Student: The target is the excisionase from transposon Tn916 of Streptococcus agalactiae serotype V.

Target sequence: MKQTDIPIWERYTLTIEEASKYFRIGENKLRRLAEENKNANWLIMNGNRIQIKRKQFEKIIDTLDAI

Starting minibinder: SELEARIWEIAFDQLFPQNPDKFEALLRELVRIAKEHPRYRRRIISLSRRAMEHNVSVWKSQAAESKSKKEKKRLLRFAKELRRRVNRLLRQLQ

Predicted structure:
Amino acid sequence: MKQTDIPIWERYTLTIEEASKYFRIGENKLRRLAEENKNANWLIMNGNRIQIKRKQFEKIIDTLDAI
Amino acid sequence: SELEARIWEIAFDQLFPQNPDKFEALLRELVRIAKEHPRYRRRIISLSRRAMEHNVSVWKSQAAESKSKKEKKRLLRFAKELRRRVNRLLRQLQ
Repeated sequence: MKQTDIPIWERYTLTIEEASKYFRIGENKLRRLAEENKNANWLIMNGNRIQIKRKQFEKIIDTLDAI
Repeated sequence: SELEARIWEIAFDQLFPQNPDKFEALLRELVRIAKEHPRYRRRIISLSRRAMEHNVSVWKSQAAESKSKKEKKRLLRFAKELRRRVNRLLRQLQ
């Protein structure tokens, strides 16, 4: 419960649904990216549970923001 | 604009290619757009080079951490091939 009490922008990990809202990327697309990149440093794969490391994924997206 | 959104979507996908062939397919679409809409040429070049550098960095890091000689070689080859292909394709816009 404590992690769900923290604002999304302060959380270390996000569920697919939370990441979808935060990054404005479709849930199905995020699931596909996770399945195709299971060993990526921005993922924690825990059985059926997919968690995205918020800051790590932000850094990747930041690659696109400098324009 | 719908075109800018499309460019962003393709550039986003370029951050997650499984290999240089997948990246190149996305880049060819961006190059086509840049030729048809020259006002986006600089933006497309910038986005694609950054995505290339990101993937080269990721593959080199994965190679350094890999315990498989075969996988190390494959990943380092991916990084070299990606740079070569991106430079070649983007020359079409200069």

Tutor: All structures and binding effects here are computed rather than measured, so they may be mistaken.

Student: What do the binder swaps Phe12→Tyr and Lys69→Glu do?

Tutor: They bring a large predicted loss. Phe12, on helix 1, nestles among the target's Ile25, Lys29, Leu33, Ile61 and Leu64, while Lys69, on helix 4, has no regular partner. The variant cannot be placed reliably. Burying a hydroxyl in a greasy patch is the likelier problem, though neither swap is isolated.

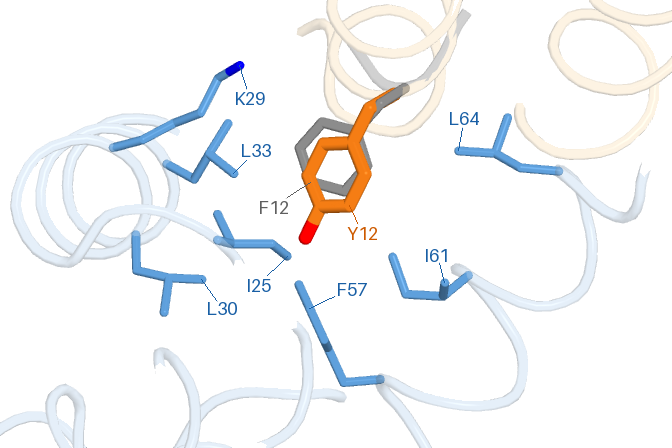
Phe12→Tyr, old side chain gray and new orange, with target residues including Ile25, Leu33 and Ile61 in blue. Here and below, any dashes link polar atoms that lie close in one sampled model; the description keeps to bonds found in a majority of the models.

Student: What about Glu9→Asp?

Tutor: Predicted affinity is lower. Glu9, on helix 1, grazes the target's Lys29, and aspartate loses that touch, perhaps because it is shorter. New hydrogen bonds elsewhere, to the target's Glu36 and Ala66, do not compensate.

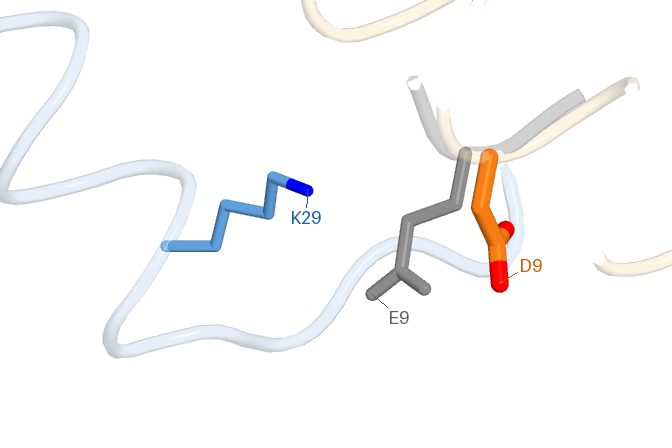
Glu9→Asp with the target's Lys29.

Student: And Leu47→Glu with Arg50→Tyr?

Tutor: The predicted loss is large. On helix 3, Leu47 rests against the target's Leu64 and Ile67, and Arg50 against its Ala66. No trustworthy bound arrangement remains. A charge among those hydrocarbon side chains could be costly, but the tyrosine may contribute.

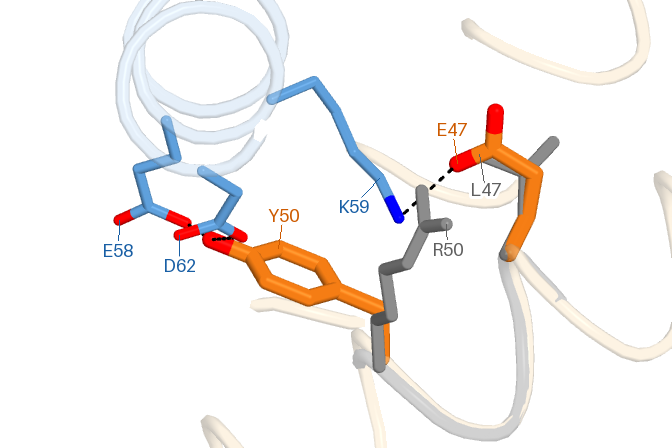
Leu47→Glu and Arg50→Tyr, the old binder overlaid on the new pose, with target Glu58, Lys59 and Asp62.

Student: How do Trp8→Leu and Arg43→Trp fare?

Tutor: Predicted affinity is about unchanged. Trp8, on helix 1, leans on the target's Leu64, which leucine only brushes. On helix 3, position 43 loses target Ile67, and Leu47 loses its packing too. A salt bridge from binder Glu9 to target Lys29 and a hydrogen bond from binder Gln18 to target Glu36 may offset this.

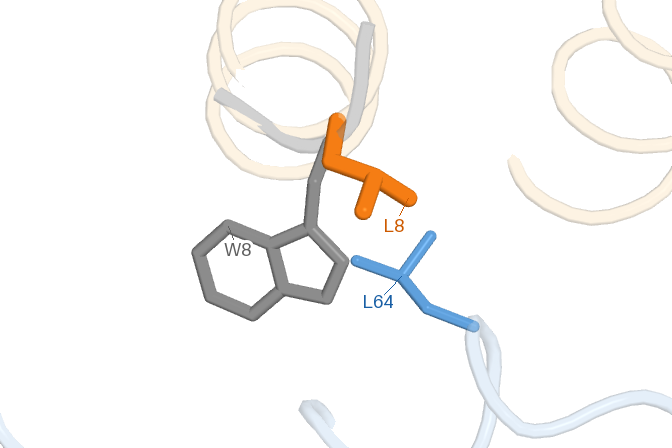
Trp8→Leu beside the target's Leu64.

Student: What does Arg50→Glu do alone?

Tutor: It gives a predicted loss. Arginine lies against the target's Ala66, whereas with glutamate the binder's placement is uncertain. This stretch of target carries Asp62 and Asp65, so another negative charge may be unwelcome.

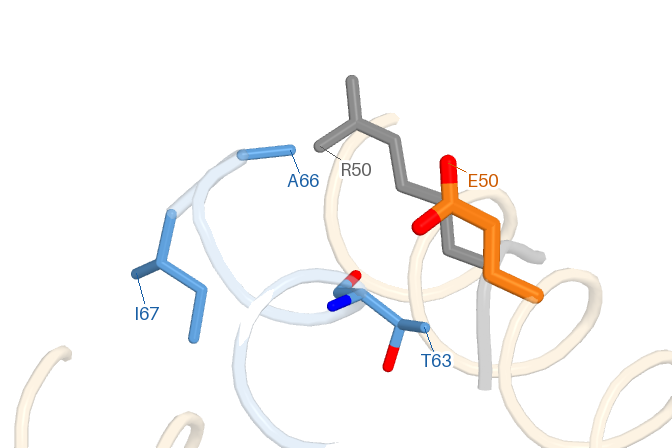
Arg50→Glu with target Thr63, Ala66 and Ile67.

Student: And Gln14→Met?

Tutor: Predicted affinity is higher, and this variant replaces the starting design as the incumbent. Neither side chain at this helix 1 position holds on to the target, but the binder's Ala11 now meets target Leu64. Methionine might subtly reseat the helix; the contacts offer no direct explanation.

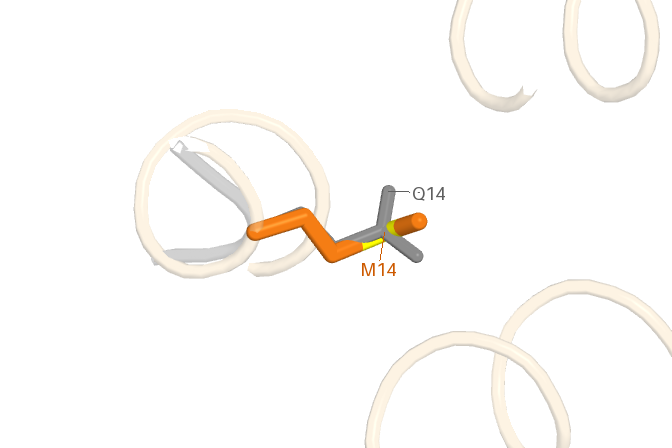
Gln14→Met, with no target residue near enough to draw.

Student: What happens with Phe12→Tyr and Phe16→Thr?

Tutor: Predicted affinity is much lower. In the incumbent, Phe12 touches the target's Ile25, Lys29 and Leu33, and Phe16, in the loop after helix 1, fits against its Leu33, Trp42, Phe57 and Ile60. The variant finds no convincing fit. Both swaps add hydroxyls and threonine removes a ring, which probably suits this oily surface poorly.

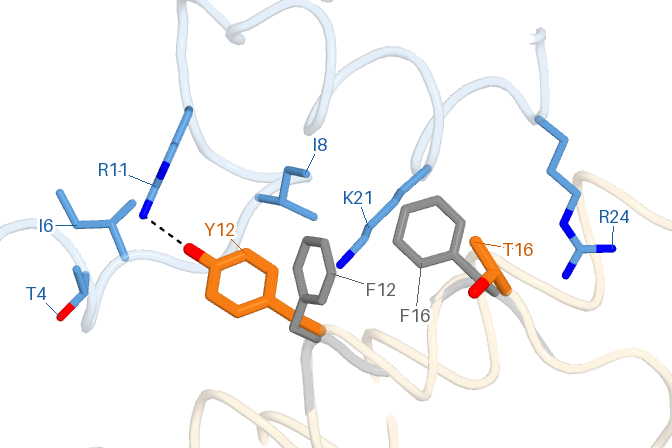
Phe12→Tyr and Phe16→Thr, the old binder superposed on the new pose, with target residues including Ile6, Ile8 and Arg11.

Student: What about Asn55→Arg with Lys60→Glu?

Tutor: That is a predicted gain, and both join Met14 in the incumbent. These helix 3 positions make no lasting target contact before or after, so the interface does not explain it. Altered charge pairing within the binder is one possibility.

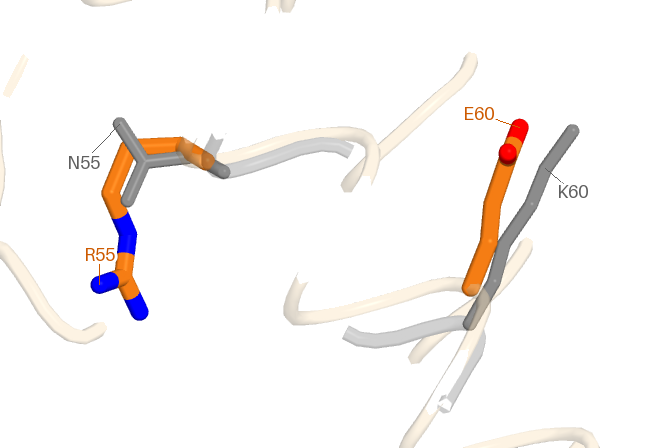
Asn55→Arg and Lys60→Glu, with no target residue within drawing range.

Student: And Leu15→Met with Phe16→Trp?

Tutor: A large predicted loss follows. Leu15, on helix 1, covers the target's Ile60, Thr63 and Leu64, beside the patch that Phe16 fills. The variant has no dependable pose. Both replacements are hydrophobic, which suggests that shape matters too: tryptophan may be too bulky, or methionine too flexible.

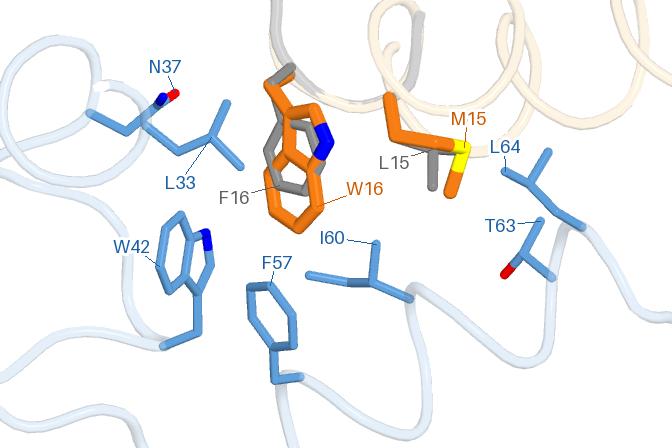
Leu15→Met and Phe16→Trp with target residues including Trp42, Phe57, Ile60 and Leu64.

Student: What does Phe16→Leu do by itself?

Tutor: Predicted affinity falls sharply. The ring's seat against the target's Leu33, Trp42, Phe57 and Ile60 gives way to an uncertain placement. This variant isolates position 16, and leucine apparently cannot replace a broad, flat ring among those aromatic neighbours.

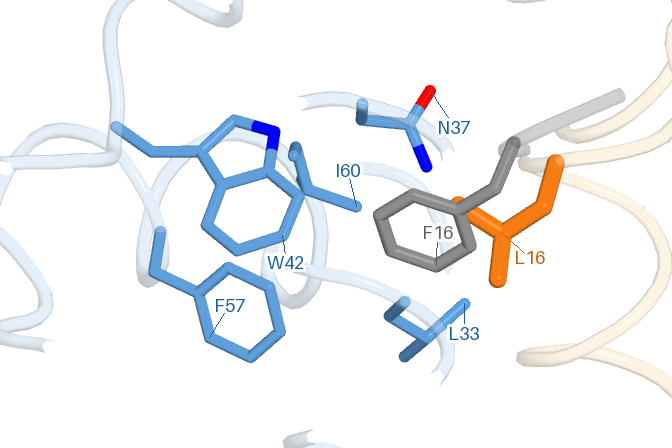
Phe16→Leu with target Leu33, Asn37, Trp42, Phe57 and Ile60.

Student: How about Arg50→Leu and His54→Tyr?

Tutor: Together they give a predicted loss. Position 50 shifts from the target's Thr63 to its Ile67, while position 54, also on helix 3, stays on its Ile60. Binder Leu15 loses target Thr63, which may outweigh new contacts with the target's Lys29 and Asn37.

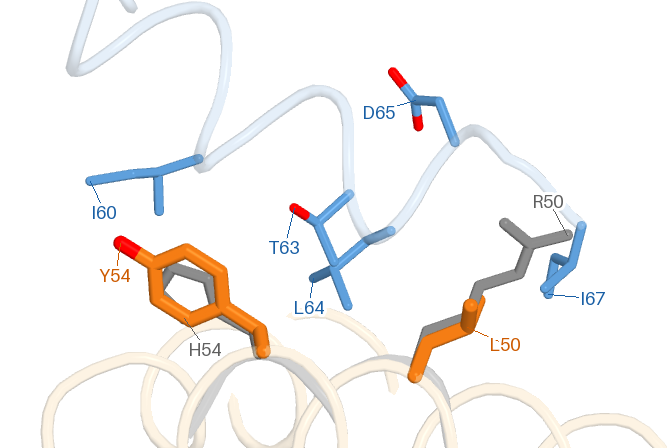
Arg50→Leu and His54→Tyr with target residues including Ile60, Thr63 and Ile67.

Student: And Trp8→Ile?

Tutor: Predicted affinity holds roughly level, so the incumbent stays. Isoleucine only skims the target's Leu64, while binder Glu9 gains a salt bridge to target Lys29 and the Phe16 backbone hydrogen-bonds to target Asn37. As with leucine here, the large ring seems dispensable.

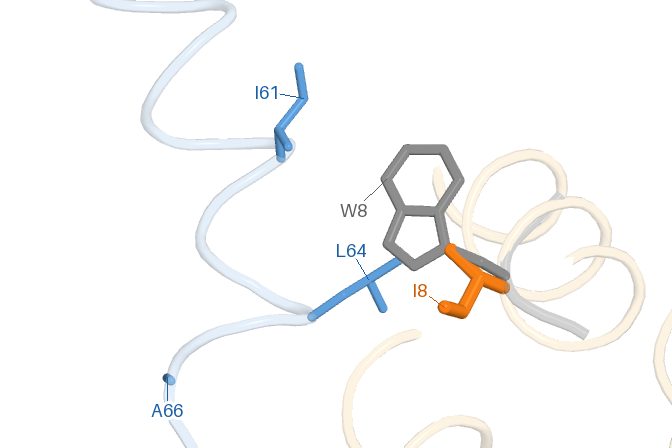
Trp8→Ile with target Ile61, Leu64 and Ala66.

Student: What comes of Phe16→Leu with His54→Asn?

Tutor: A large predicted loss. Both original rings touch the target's Ile60, and without them no credible pose emerges. Phe16→Leu is very damaging alone, so the asparagine's share is unclear.

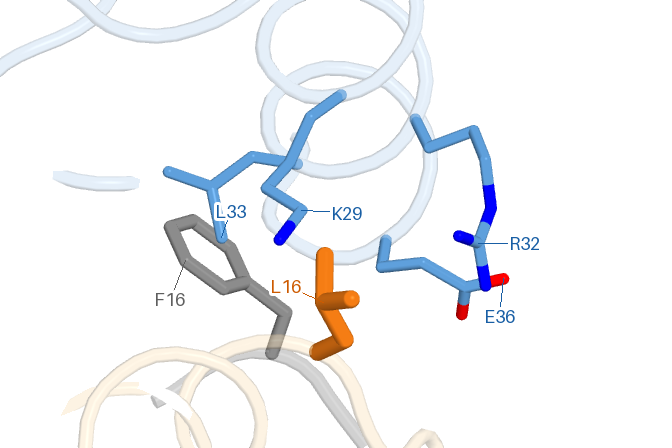
Phe16→Leu, the old binder laid over the new pose, with target Lys29, Arg32, Leu33 and Glu36.

Student: And His54→Leu with Asn87→Glu?

Tutor: Predicted affinity is lower. Histidine sits against the target's Ile60, whereas leucine only grazes that residue and Thr63. Target Leu64 trades binder Ala11 for Phe12, and binder Ser46 gains a hydrogen bond to the backbone of target Ile67. Position 87, on helix 4, stays out of contact, so looser packing at 54 is a plausible but unproven cause.

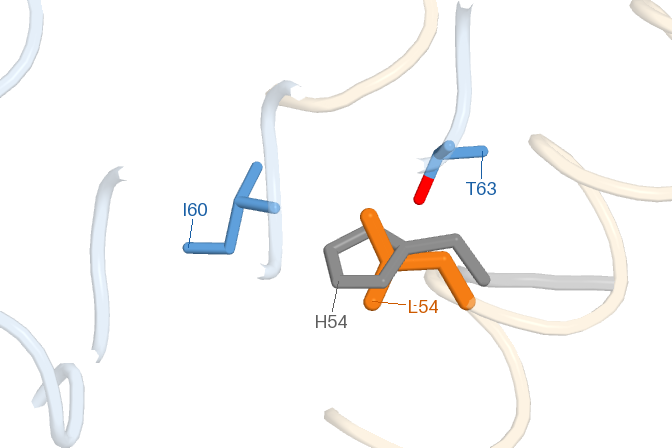
His54→Leu with target Ile60 and Thr63.

Student: What about Asp13→Glu and Arg43→Glu?

Tutor: There is little predicted change, and neither is kept. Asp13, on helix 1, forms a salt bridge with the target's Lys29, and the longer glutamate reaches its Arg32 as well. Position 43 has no stable partner in either design. An added salt bridge does not guarantee a predicted gain.

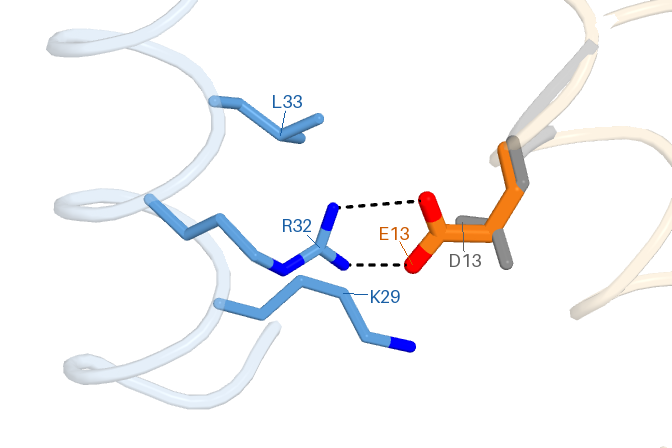
Asp13→Glu with target Lys29, Arg32 and Leu33.

Student: And Asp13→Glu with Leu47→Met?

Tutor: This pair yields a predicted gain and enters the incumbent. Glu13 again bridges the target's Lys29 and Arg32. Met47 keeps leucine's contact with target Leu64, while binder Trp8 loses its own. Flexible methionine may fit better, or Arg43→Glu may mask a benefit of Glu13 in the previous variant; the credit cannot be assigned.

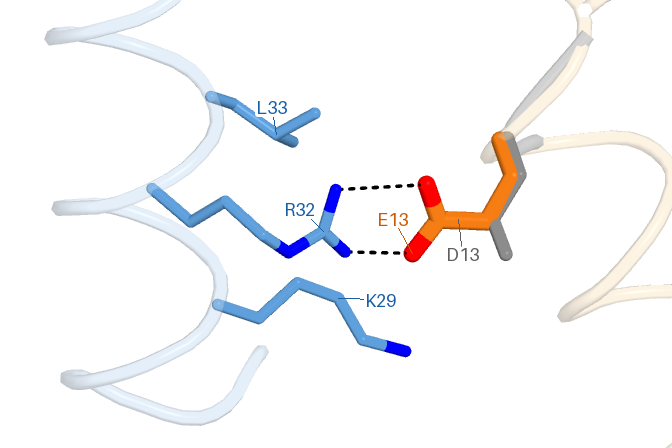
Asp13→Glu beside the target's Lys29, Arg32 and Leu33.

Student: How do Met14→Leu and Ala25→Glu fare?

Tutor: Predicted affinity drops steeply. Neither Met14 nor the binder's Ala25, on helix 2, steadily touches the target, yet the variant has no reliable placement. The contacts leave this unexplained, though the binder's own helix packing could be disturbed.

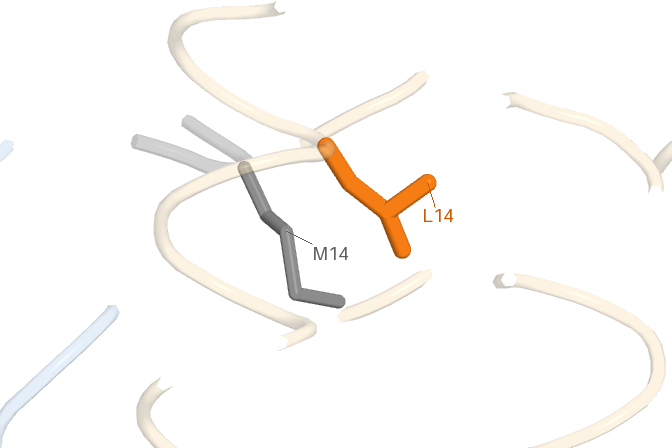
Met14→Leu, with no target residue close enough to show.

Student: And Leu15→Arg with Phe16→Arg?

Tutor: The result is a large predicted loss. The original pair covers the target's Leu33, Trp42, Phe57, Ile60, Thr63 and Leu64, and with arginines no clear binding mode remains. Burying positive charges on that mostly nonpolar surface is probably too costly.

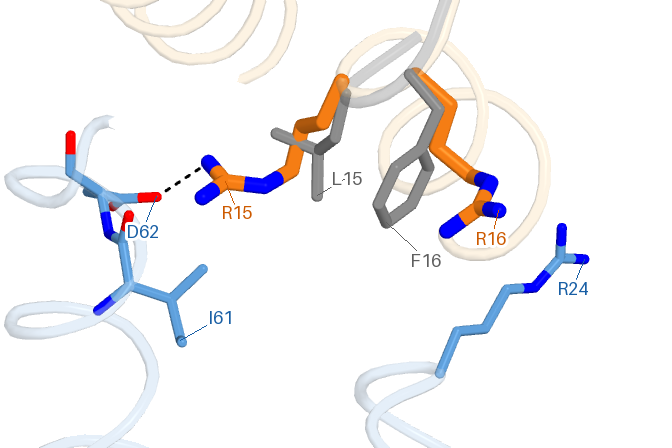
Leu15→Arg and Phe16→Arg, the old binder overlaid on the new pose, with target Arg24, Ile61 and Asp62.

Student: Which design is best overall?

Tutor: The incumbent carrying Asp13→Glu, Gln14→Met, Leu47→Met, Asn55→Arg and Lys60→Glu. Its predicted affinity is much higher than the starting design's, with moderate confidence in the modelled interface.

Final sequence: SELEARIWEIAFEMLFPQNPDKFEALLRELVRIAKEHPRYRRRIISMSRRAMEHRVSVWESQAAESKSKKEKKRLLRFAKELRRRVNRLLRQLQ

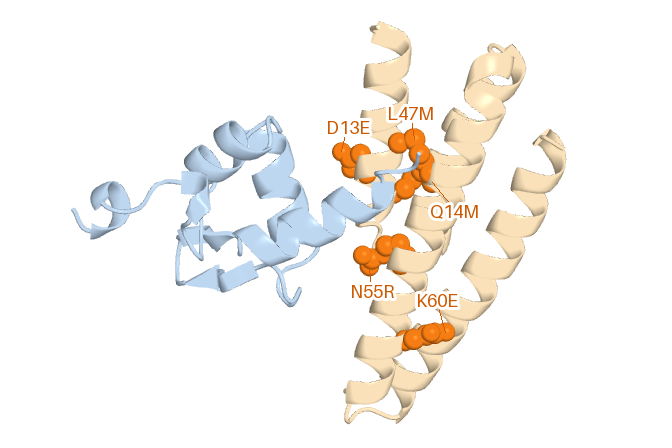
The final complex, target pale blue and binder pale orange, with side chains that differ from the start as orange spheres.

Student: So what does this target want from a binder?

Tutor: The predictions favor a closely fitted hydrophobic centre: binder Phe12 against target Ile25, Leu33, Phe57 and Ile61; Leu15 against target Ile60, Thr63 and Leu64; and Phe16 against target Leu33, Trp42, Phe57 and Ile60. The case for phenylalanine is clearest at 16.

Around that centre, they favor an acid at 13 facing the target's Lys29 and Arg32, polar Gln18 hydrogen-bonding to its Glu36 and Asn37, and nonpolar Ala11 and Met47 on its Leu64. The binder's Arg50 and His54 are worth keeping, as are Met14, Arg55 and Glu60 away from the contacts, while positions 8 and 43 appear tolerant.

They argue against an acid at 50 and leucine at 16. From paired swaps, and so less certainly, they also discourage an acid at 47 and hydroxyls, charges or extra bulk in the hydrophobic centre.